# Swapping side chains in a minibinder for a cupin domain-containing protein

The target is a cupin domain-containing protein.

Target sequence: MAAIGNPLSKTTATPNVNAVDAREIPELDPQPRDADGHGYVDFLASDKLSVGLAVWPRGATDHQRPHSEDEVYYVIEGRGTIRVADEDRLVQPGSLIFVGAGVEHRFHDIEDDLRVLVFWAPPHATRS

Starting binder: MSFYEQLLEKAKEVKKENPDDEFLEFLVDEFEKALKEGDESHTLLFAIALIIYIAELRREKKKQ

The two are predicted to dock like this:
């Protein structure tokens, strides 16, 4: 059996943390923790980089604080605006954004529910 | 030539084809810097960003 995760398979094997784990994006369901329905799930990690899926519903307020990691966002669904430092840019499916460590940023004027892949270097320090 | 070196050469070709794309220039410069410095985390980050961005540029051109 390949070490890459298969969402239809129930195995006892521990996933290989150094291998790419393939997942169906629709099956990732970030659990919202704030009043605006924002959620995040970290679904792939190695010792060099981690990957997650962030969601913001239409009209949500993005309460992000600056992170200690460099980030790349890839917008897979939705439409809105991102502010990075003092610049605003429209985002839509296919948009790719780099945010440097410590730089203030937030999505705003979210017109359609956003689903955004997030790549972190170094790996994002999330607590379970 | 390693995969990352091949990617850098390809990305530089795409940069020449898109001289006004400041974001592409930024990605290429950061990738080259990370690769030369042996910064594995940022080499991987910027390799992923470049692959995605170049694919998106190609998709946009096919729509034209």
């Amino acid at each position: 059996m390949a070490a890459i995760g298969n969402p239809l398979s129930k195995t006892t094997a521990t996933p290989n943390v150094n291998a790419v784990d393939a997942r169906e994006i629709p099956e990732l369901d970030p659990q919202p923790r704030d009043a605006d329905g924002h959620g995040y799930v970290d679904f792939l990690a190695s010792d060099k980089l981690s990957v997650g899926l962030a969601v913001w519903p239409r009209g949500a307020t993005d309460h992000q604080r600056p992170h200690s990691e460099d980030e790349v966002y890839y917008v897979i669904e939705g439409r809105g605006t991102i502010r990075v430092a003092d610049e605003d840019r429209l985002v839509q499916p296919g948009s790719l954004i780099f945010v440097g460590a410590g730089v203030e940023h937030r999505f705003h004027d979210i017109e359609d529910d956003l689903r955004v892949l997030v790549f972190w270097a170094p790996p994002h320090a999330t607590r379970s | 030539m390693s995969f990352y070196e091949q990617l850098l050469e390809k990305a530089k070709e795409v940069k020449k084809e898109n001289p006004d794309d400041e974001f592409l220039e930024f990605l290429v410069d950061e990738f080259e810097k990370a690769l030369k410095e042996g910064d594995e985390s940022h080499t991987l980050l910027f390799a992923i960003a470049l692959i995605i961005y170049i694919a998106e540029l190609r998709r946009e051109k096919k729509k034209q």

All structures and outcomes here are computed, and none is confirmed by experiment.

## F23Y+L44Y

What do tyrosines in binder helices 2 and 3 do? Predicted binding is weaker. Phe23 rests against target Leu96 and Phe98, whereas Tyr23 hydrogen-bonds to their backbones and packs only against Leu96. Tyr44 keeps leucine's partners, target Lys48 and Leu49. The binder shifts, perhaps to accommodate the hydroxyls.

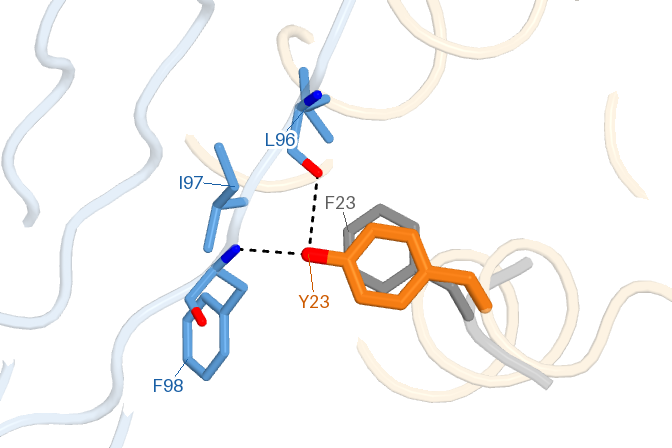
F23Y beside target Leu96, Ile97 and Phe98, with the old side chain gray, the new orange and the target's residues blue. The close-ups each come from a single predicted structure, whose polar contacts are dashed; only those that persist from model to model count as bonds in the text.

## E30R+T43I

How does a charge reversal in helix 2 fare alongside isoleucine in helix 3? Computed binding goes up, making this mutant the running best. Neither original residue steadily touches the target, nor does Ile43, but Arg30 forms a salt bridge with target Asp70. That pairing may explain the gain, although the binder also moves and its Ile48 leaves target Leu49.

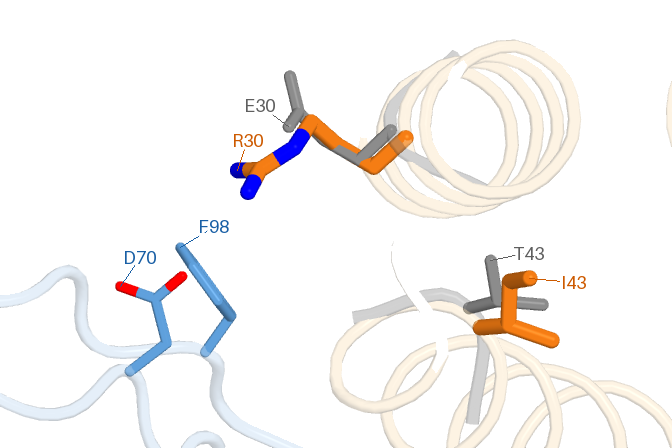
E30R+T43I with target Asp70 and Phe98.

## F23E+E40S+Y53R

What if two aromatics become charged and a glutamate becomes serine? The calculation strongly disfavors this mutant and cannot place it reliably. Phe23 and Tyr53 ordinarily cover target Leu96, a greasy surface that probably suits charges poorly, and serine cannot reproduce Glu40's salt bridge to target Lys48.

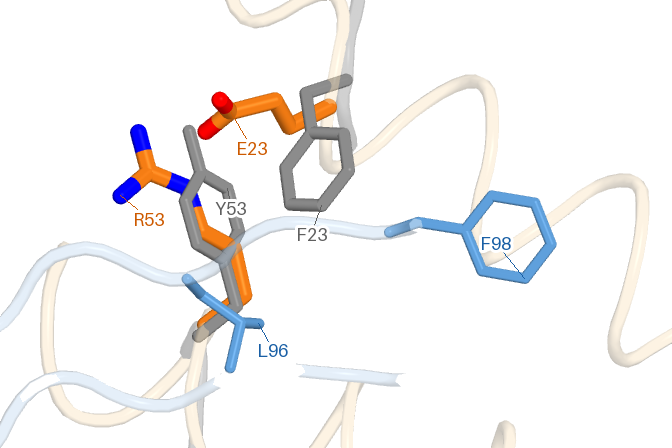
F23E+Y53R overlaid on the earlier pose, near target Leu96 and Phe98.

## Q6R+K15L

Do two swaps in helix 1 matter? They are predicted to improve binding and join the running best. Neither position has a steady target partner before or after, so contacts do not explain the gain.

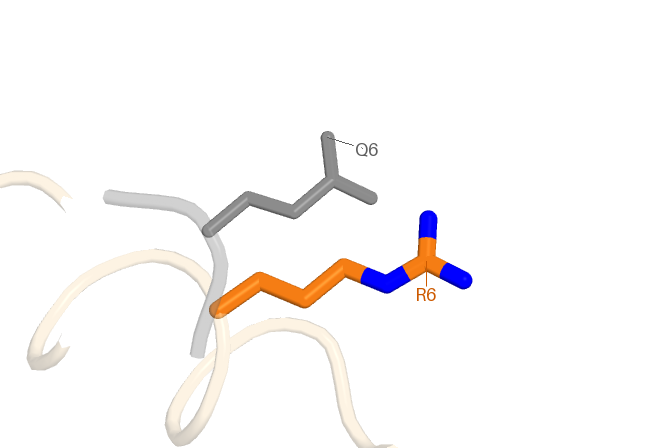
Q6R, with no target residue nearby.

## F26Y+A49F

What follows from enlarging side chains in helices 2 and 3? Predicted binding is much weaker, with no dependable arrangement of the complex. In the running best, Phe26 lies against target Phe98 and Ala49 against target Val72. A ring may not fit where alanine's methyl sits.

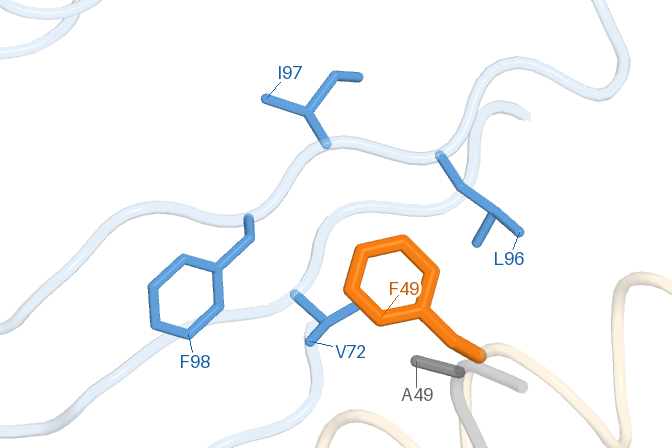
A49F among target Val72, Leu96, Ile97 and Phe98.

## H42F+E56W

How does helix 3 take two large hydrophobic rings? Computed binding drops sharply, and the binder's placement becomes uncertain. His42 ordinarily hydrogen-bonds to target Asp70, and Glu56 to target Tyr74. Phenylalanine has no polar group and tryptophan cannot mimic a carboxylate, so both bonds are probably forfeited.

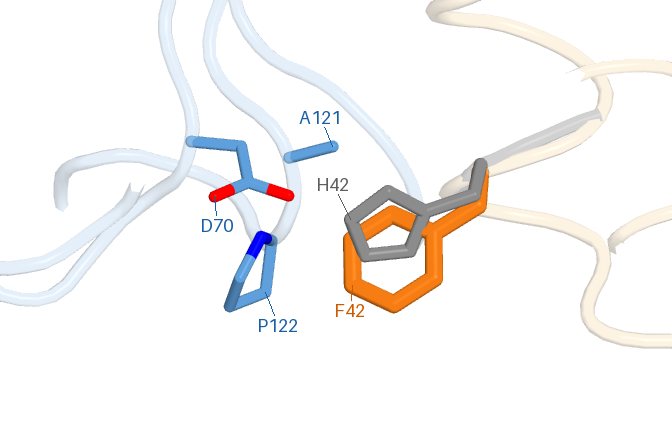
H42F overlaid on the earlier pose, near target Asp70, Ala121 and Pro122.

## F26Y+Y53G

And if Tyr26 comes with glycine in helix 3? The pair is expected to reduce affinity. Tyr26 retains the contact with target Phe98, but Gly53 only grazes target Leu96, which Tyr53 covers. Lost packing and glycine's flexibility are plausible causes.

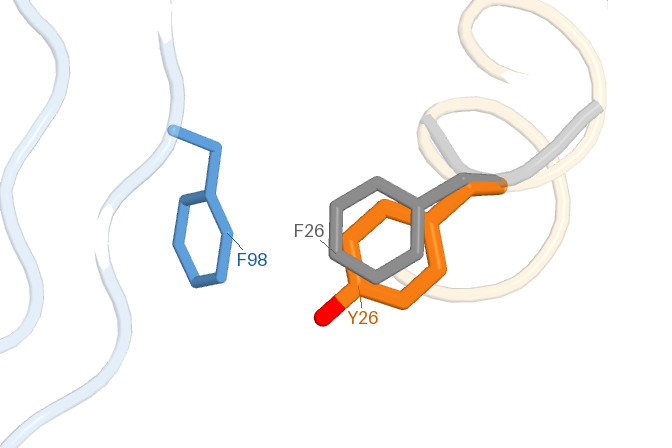
F26Y beside target Phe98.

## R30F+L44V

What happens when arginine becomes phenylalanine and leucine becomes valine? The mutant is disfavored by the calculation. Phe30 loses the bridge to target Asp70, while the shorter Val44 reaches target Leu49 but no longer Lys48. Binder Ile48 regains target Leu49, apparently without compensating.

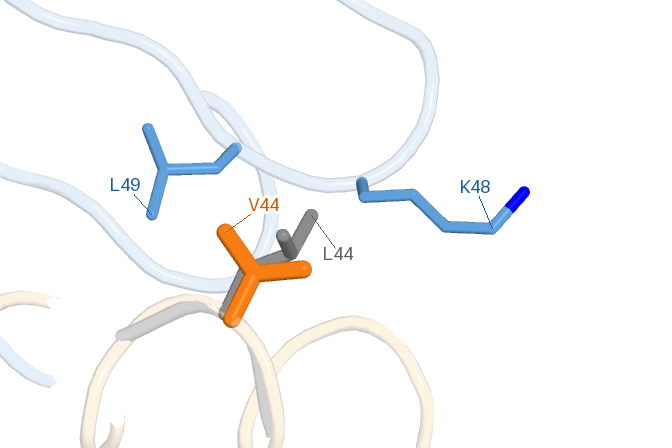
L44V beside target Lys48 and Leu49.

## Y4Q+E25Q+V28I

What comes of three swaps across helices 1 and 2? Predicted binding is stronger, and all three enter the running best. None of these residues, old or new, consistently meets the target. An effect on the binder's own fold is possible, but contacts give no explanation.

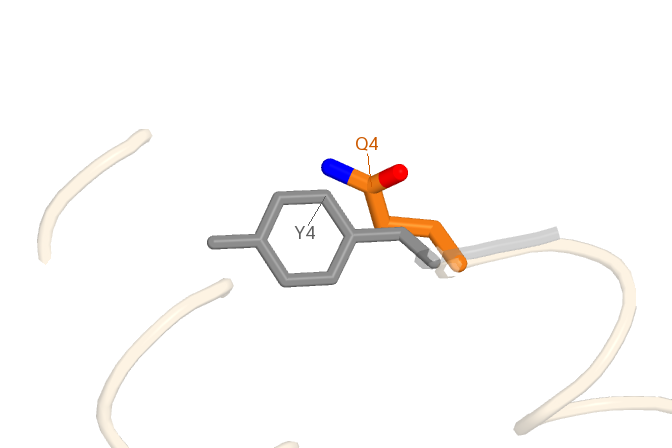
Y4Q, with no target residue in range.

## R30K+E56G

How do lysine at 30 and glycine at 56 compare? Computed binding goes down. Despite its charge, Lys30 does not hold target Asp70 as arginine does. Gly56 gives up the bond to target Tyr74 and merely brushes target Ile4 and Gly5. The binder shifts, and its Phe23 loses target Phe98.

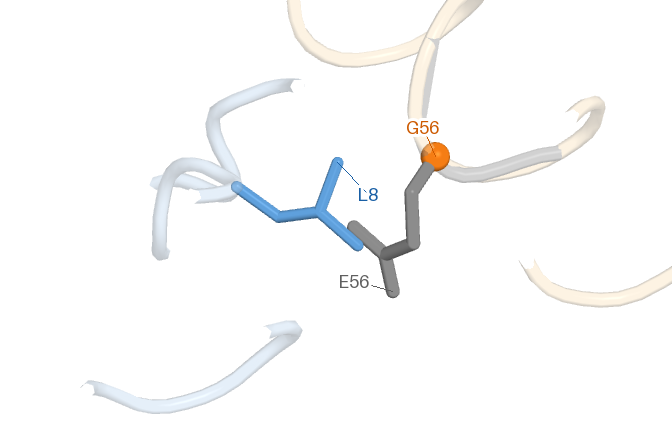
E56G near target Leu8, with the old binder overlaid on the new pose.

## E40A+S41Q+H42Y

What if three neighbors at the start of helix 3 change together? They are predicted to impair binding greatly. Ala40 and Gln41 still touch target Lys48, but without Glu40's salt bridge or Ser41's hydrogen bond to its backbone. Tyr42 likewise touches target Asp70 without histidine's hydrogen bond, and loses target Ala121. New packing, including Gln41 against target Pro122, seems a poor substitute for those polar links.

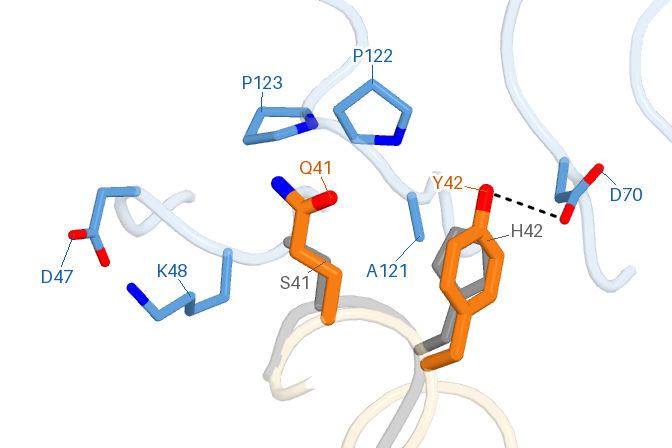
S41Q+H42Y with target Lys48, Asp70, Ala121 and Pro122.

## F26Q+L45I

What is the effect of glutamine in helix 2 and leucine's isomer in helix 3? Predicted binding is far weaker. Gln26 scarcely reaches target Phe98, and binder Phe23 loses that ring too, though Arg30 now leans on it. Ile45 keeps leucine's partners and adds target Glu71 and Trp120. Extra neighbors need not mean a better fit, and the lost aromatic packing may matter more.

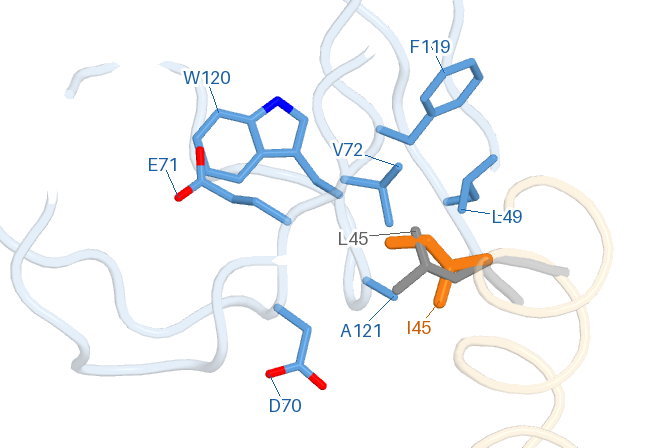
L45I among target Leu49, Glu71, Val72, Phe119, Trp120 and Ala121.

## L35M+R59K

Do conservative swaps in helices 2 and 3 register? Computed binding is about the same, so the running best stands. Neither position engages the target steadily with either side chain.

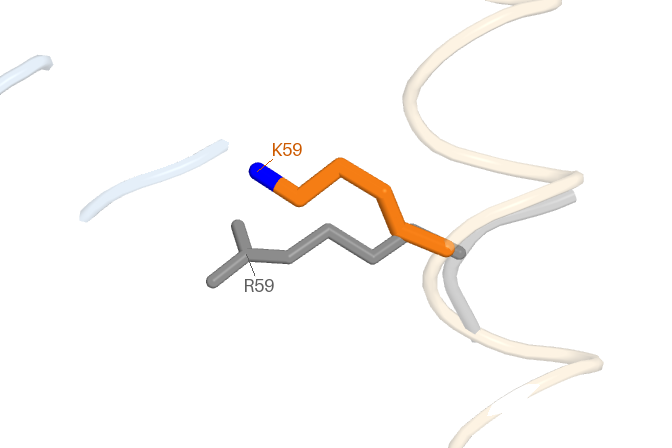
R59K, with no target residue nearby.

## F23Y+L45R

How does Tyr23 fare with arginine in helix 3? The mutant is strongly disfavored by the calculation and has no trustworthy docked position. Leu45 normally nestles among target Leu49, Val72, Phe119 and Ala121, where burying a charge is probably costly. Tyr23 may contribute too.

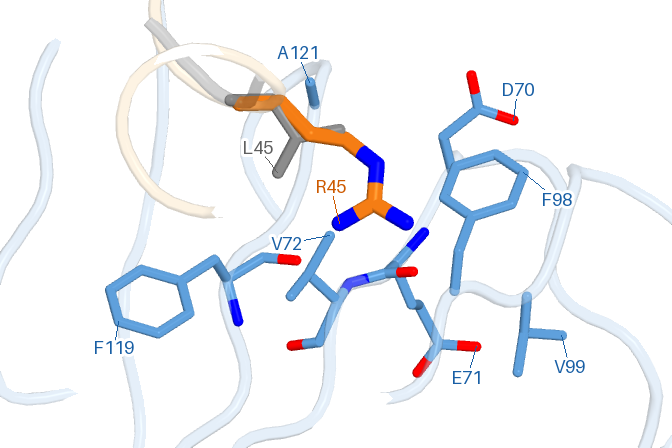
L45R overlaid on the earlier pose, near target Asp70, Val72, Phe119 and Ala121.

## D20G+D29N+L35M

What about replacing aspartates in a loop and helix 2 while adding methionine? Predicted binding is essentially unchanged, and the swaps are not kept. All three positions lack lasting target contacts before and after.

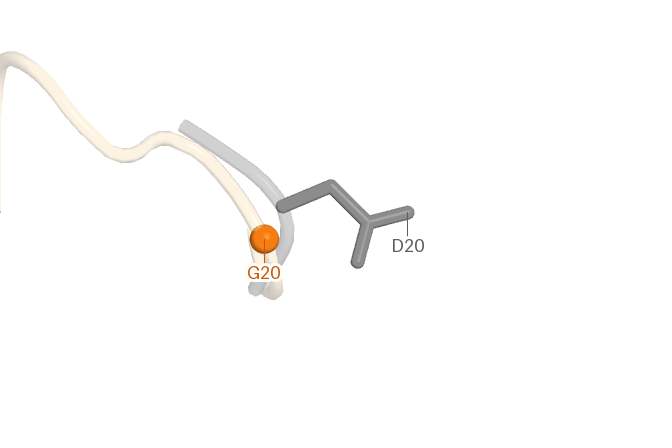
D20G, with no target residue in range.

## V14A+E22K+E60A

Does one swap in each helix make a difference? Expected affinity stays roughly level, leaving the running best in place. These positions find no steady target partner, even with the charge reversed at 22.

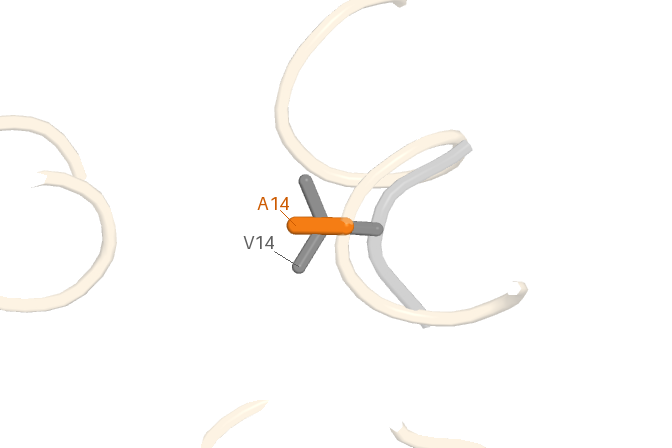
V14A, with no target residue close by.

## R6Q+L15K

What happens when positions 6 and 15 revert to their starting residues? Computed binding goes down. This agrees with the pair's earlier gain, though again no target contact accounts for it and neither swap is isolated.

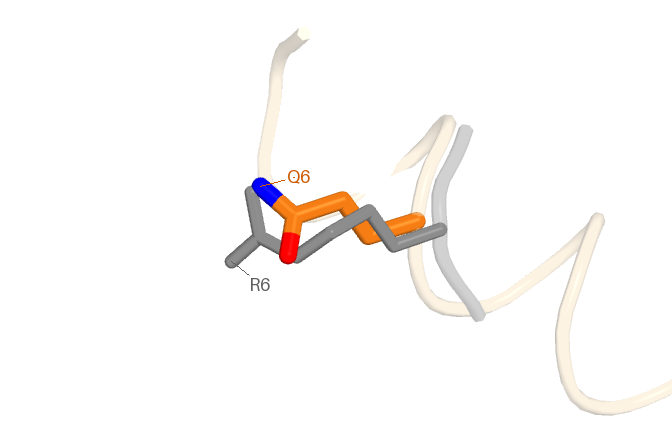
R6Q, with no target residue nearby.

## R30I+S41Y+E56S

What if two charges go and a serine becomes tyrosine? The swaps are expected to reduce affinity severely, and no reliable pose emerges. They replace the side chains that bond to target Asp70, the Lys48 backbone and Tyr74, links that may together orient the binder.

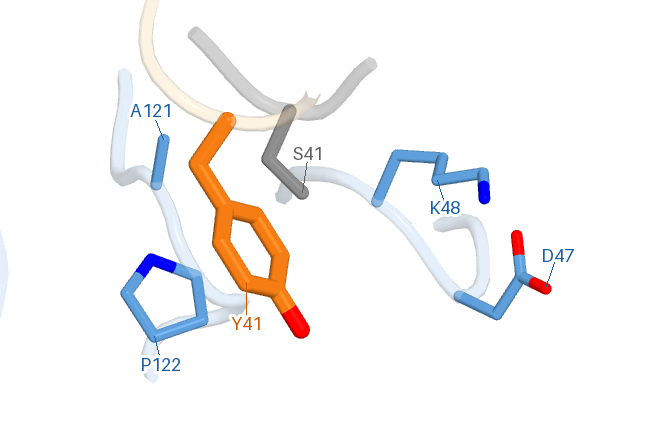
S41Y with target Asp47, Lys48, Ala121 and Pro122.

## F23D+E40A+S41P

How does aspartate in helix 2 combine with alanine and proline in helix 3? Predicted binding is much weaker. Asp23 trades packing against target Leu96 and Phe98 for a salt bridge to target Arg89. Ala40 and Pro41 stay against target Lys48 but lose their polar bonds to it. The new bridge apparently cannot repay these losses.

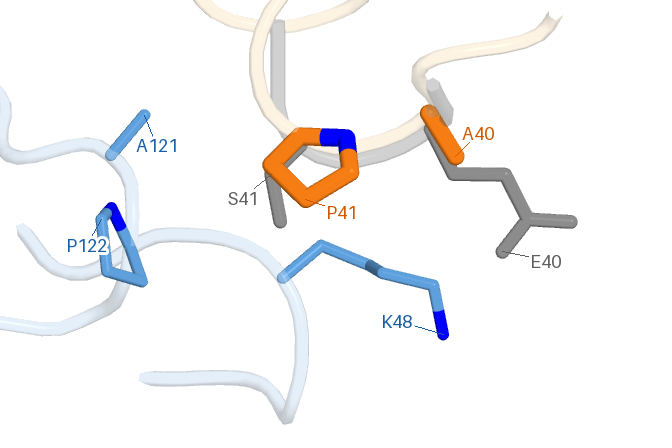
E40A+S41P with target Lys48, Ala121 and Pro122.

## The final design and what the target wants

The overall best carries Y4Q+Q6R+K15L+E25Q+V28I+E30R+T43I, and its predicted binding is far stronger than the starting binder's, with a confidently modelled interface.

Final sequence: MSFQERLLEKAKEVLKENPDDEFLQFLIDRFEKALKEGDESHILLFAIALIIYIAELRREKKKQ

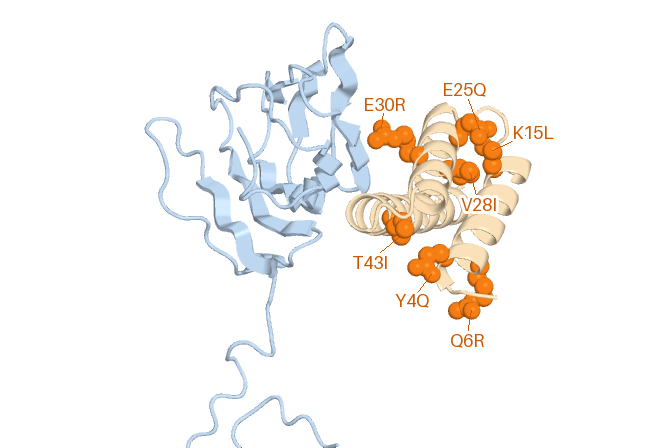
The final complex, with the target pale blue, the binder pale orange and the changed side chains as orange spheres.

The predictions favor a hydrophobic face against the target's strands. Binder Phe23, Phe26, Phe46 and Tyr53 supply rings for the patch formed by target Leu96 and Phe98. Aliphatic Leu44, Leu45, Ile48 and Ile52, with small Ala49, cover the target surface around Leu49, Val72 and Phe119.

Around that face, they favor specific polar pairs: Arg30 and His42 with target Asp70, Glu40 and Ser41 with target Lys48, and Glu56 with target Tyr74. Away from the interface, they also favor Arg6 with Leu15, and Gln4 with Gln25 and Ile28.

Because the swaps come in groups, preferences at single positions remain inferences. Within that limit, the predictions argue against charges in the hydrophobic face, bulk at binder position 49, removing the rings that cover the target, and trading hydrogen bonds or salt bridges for packing alone.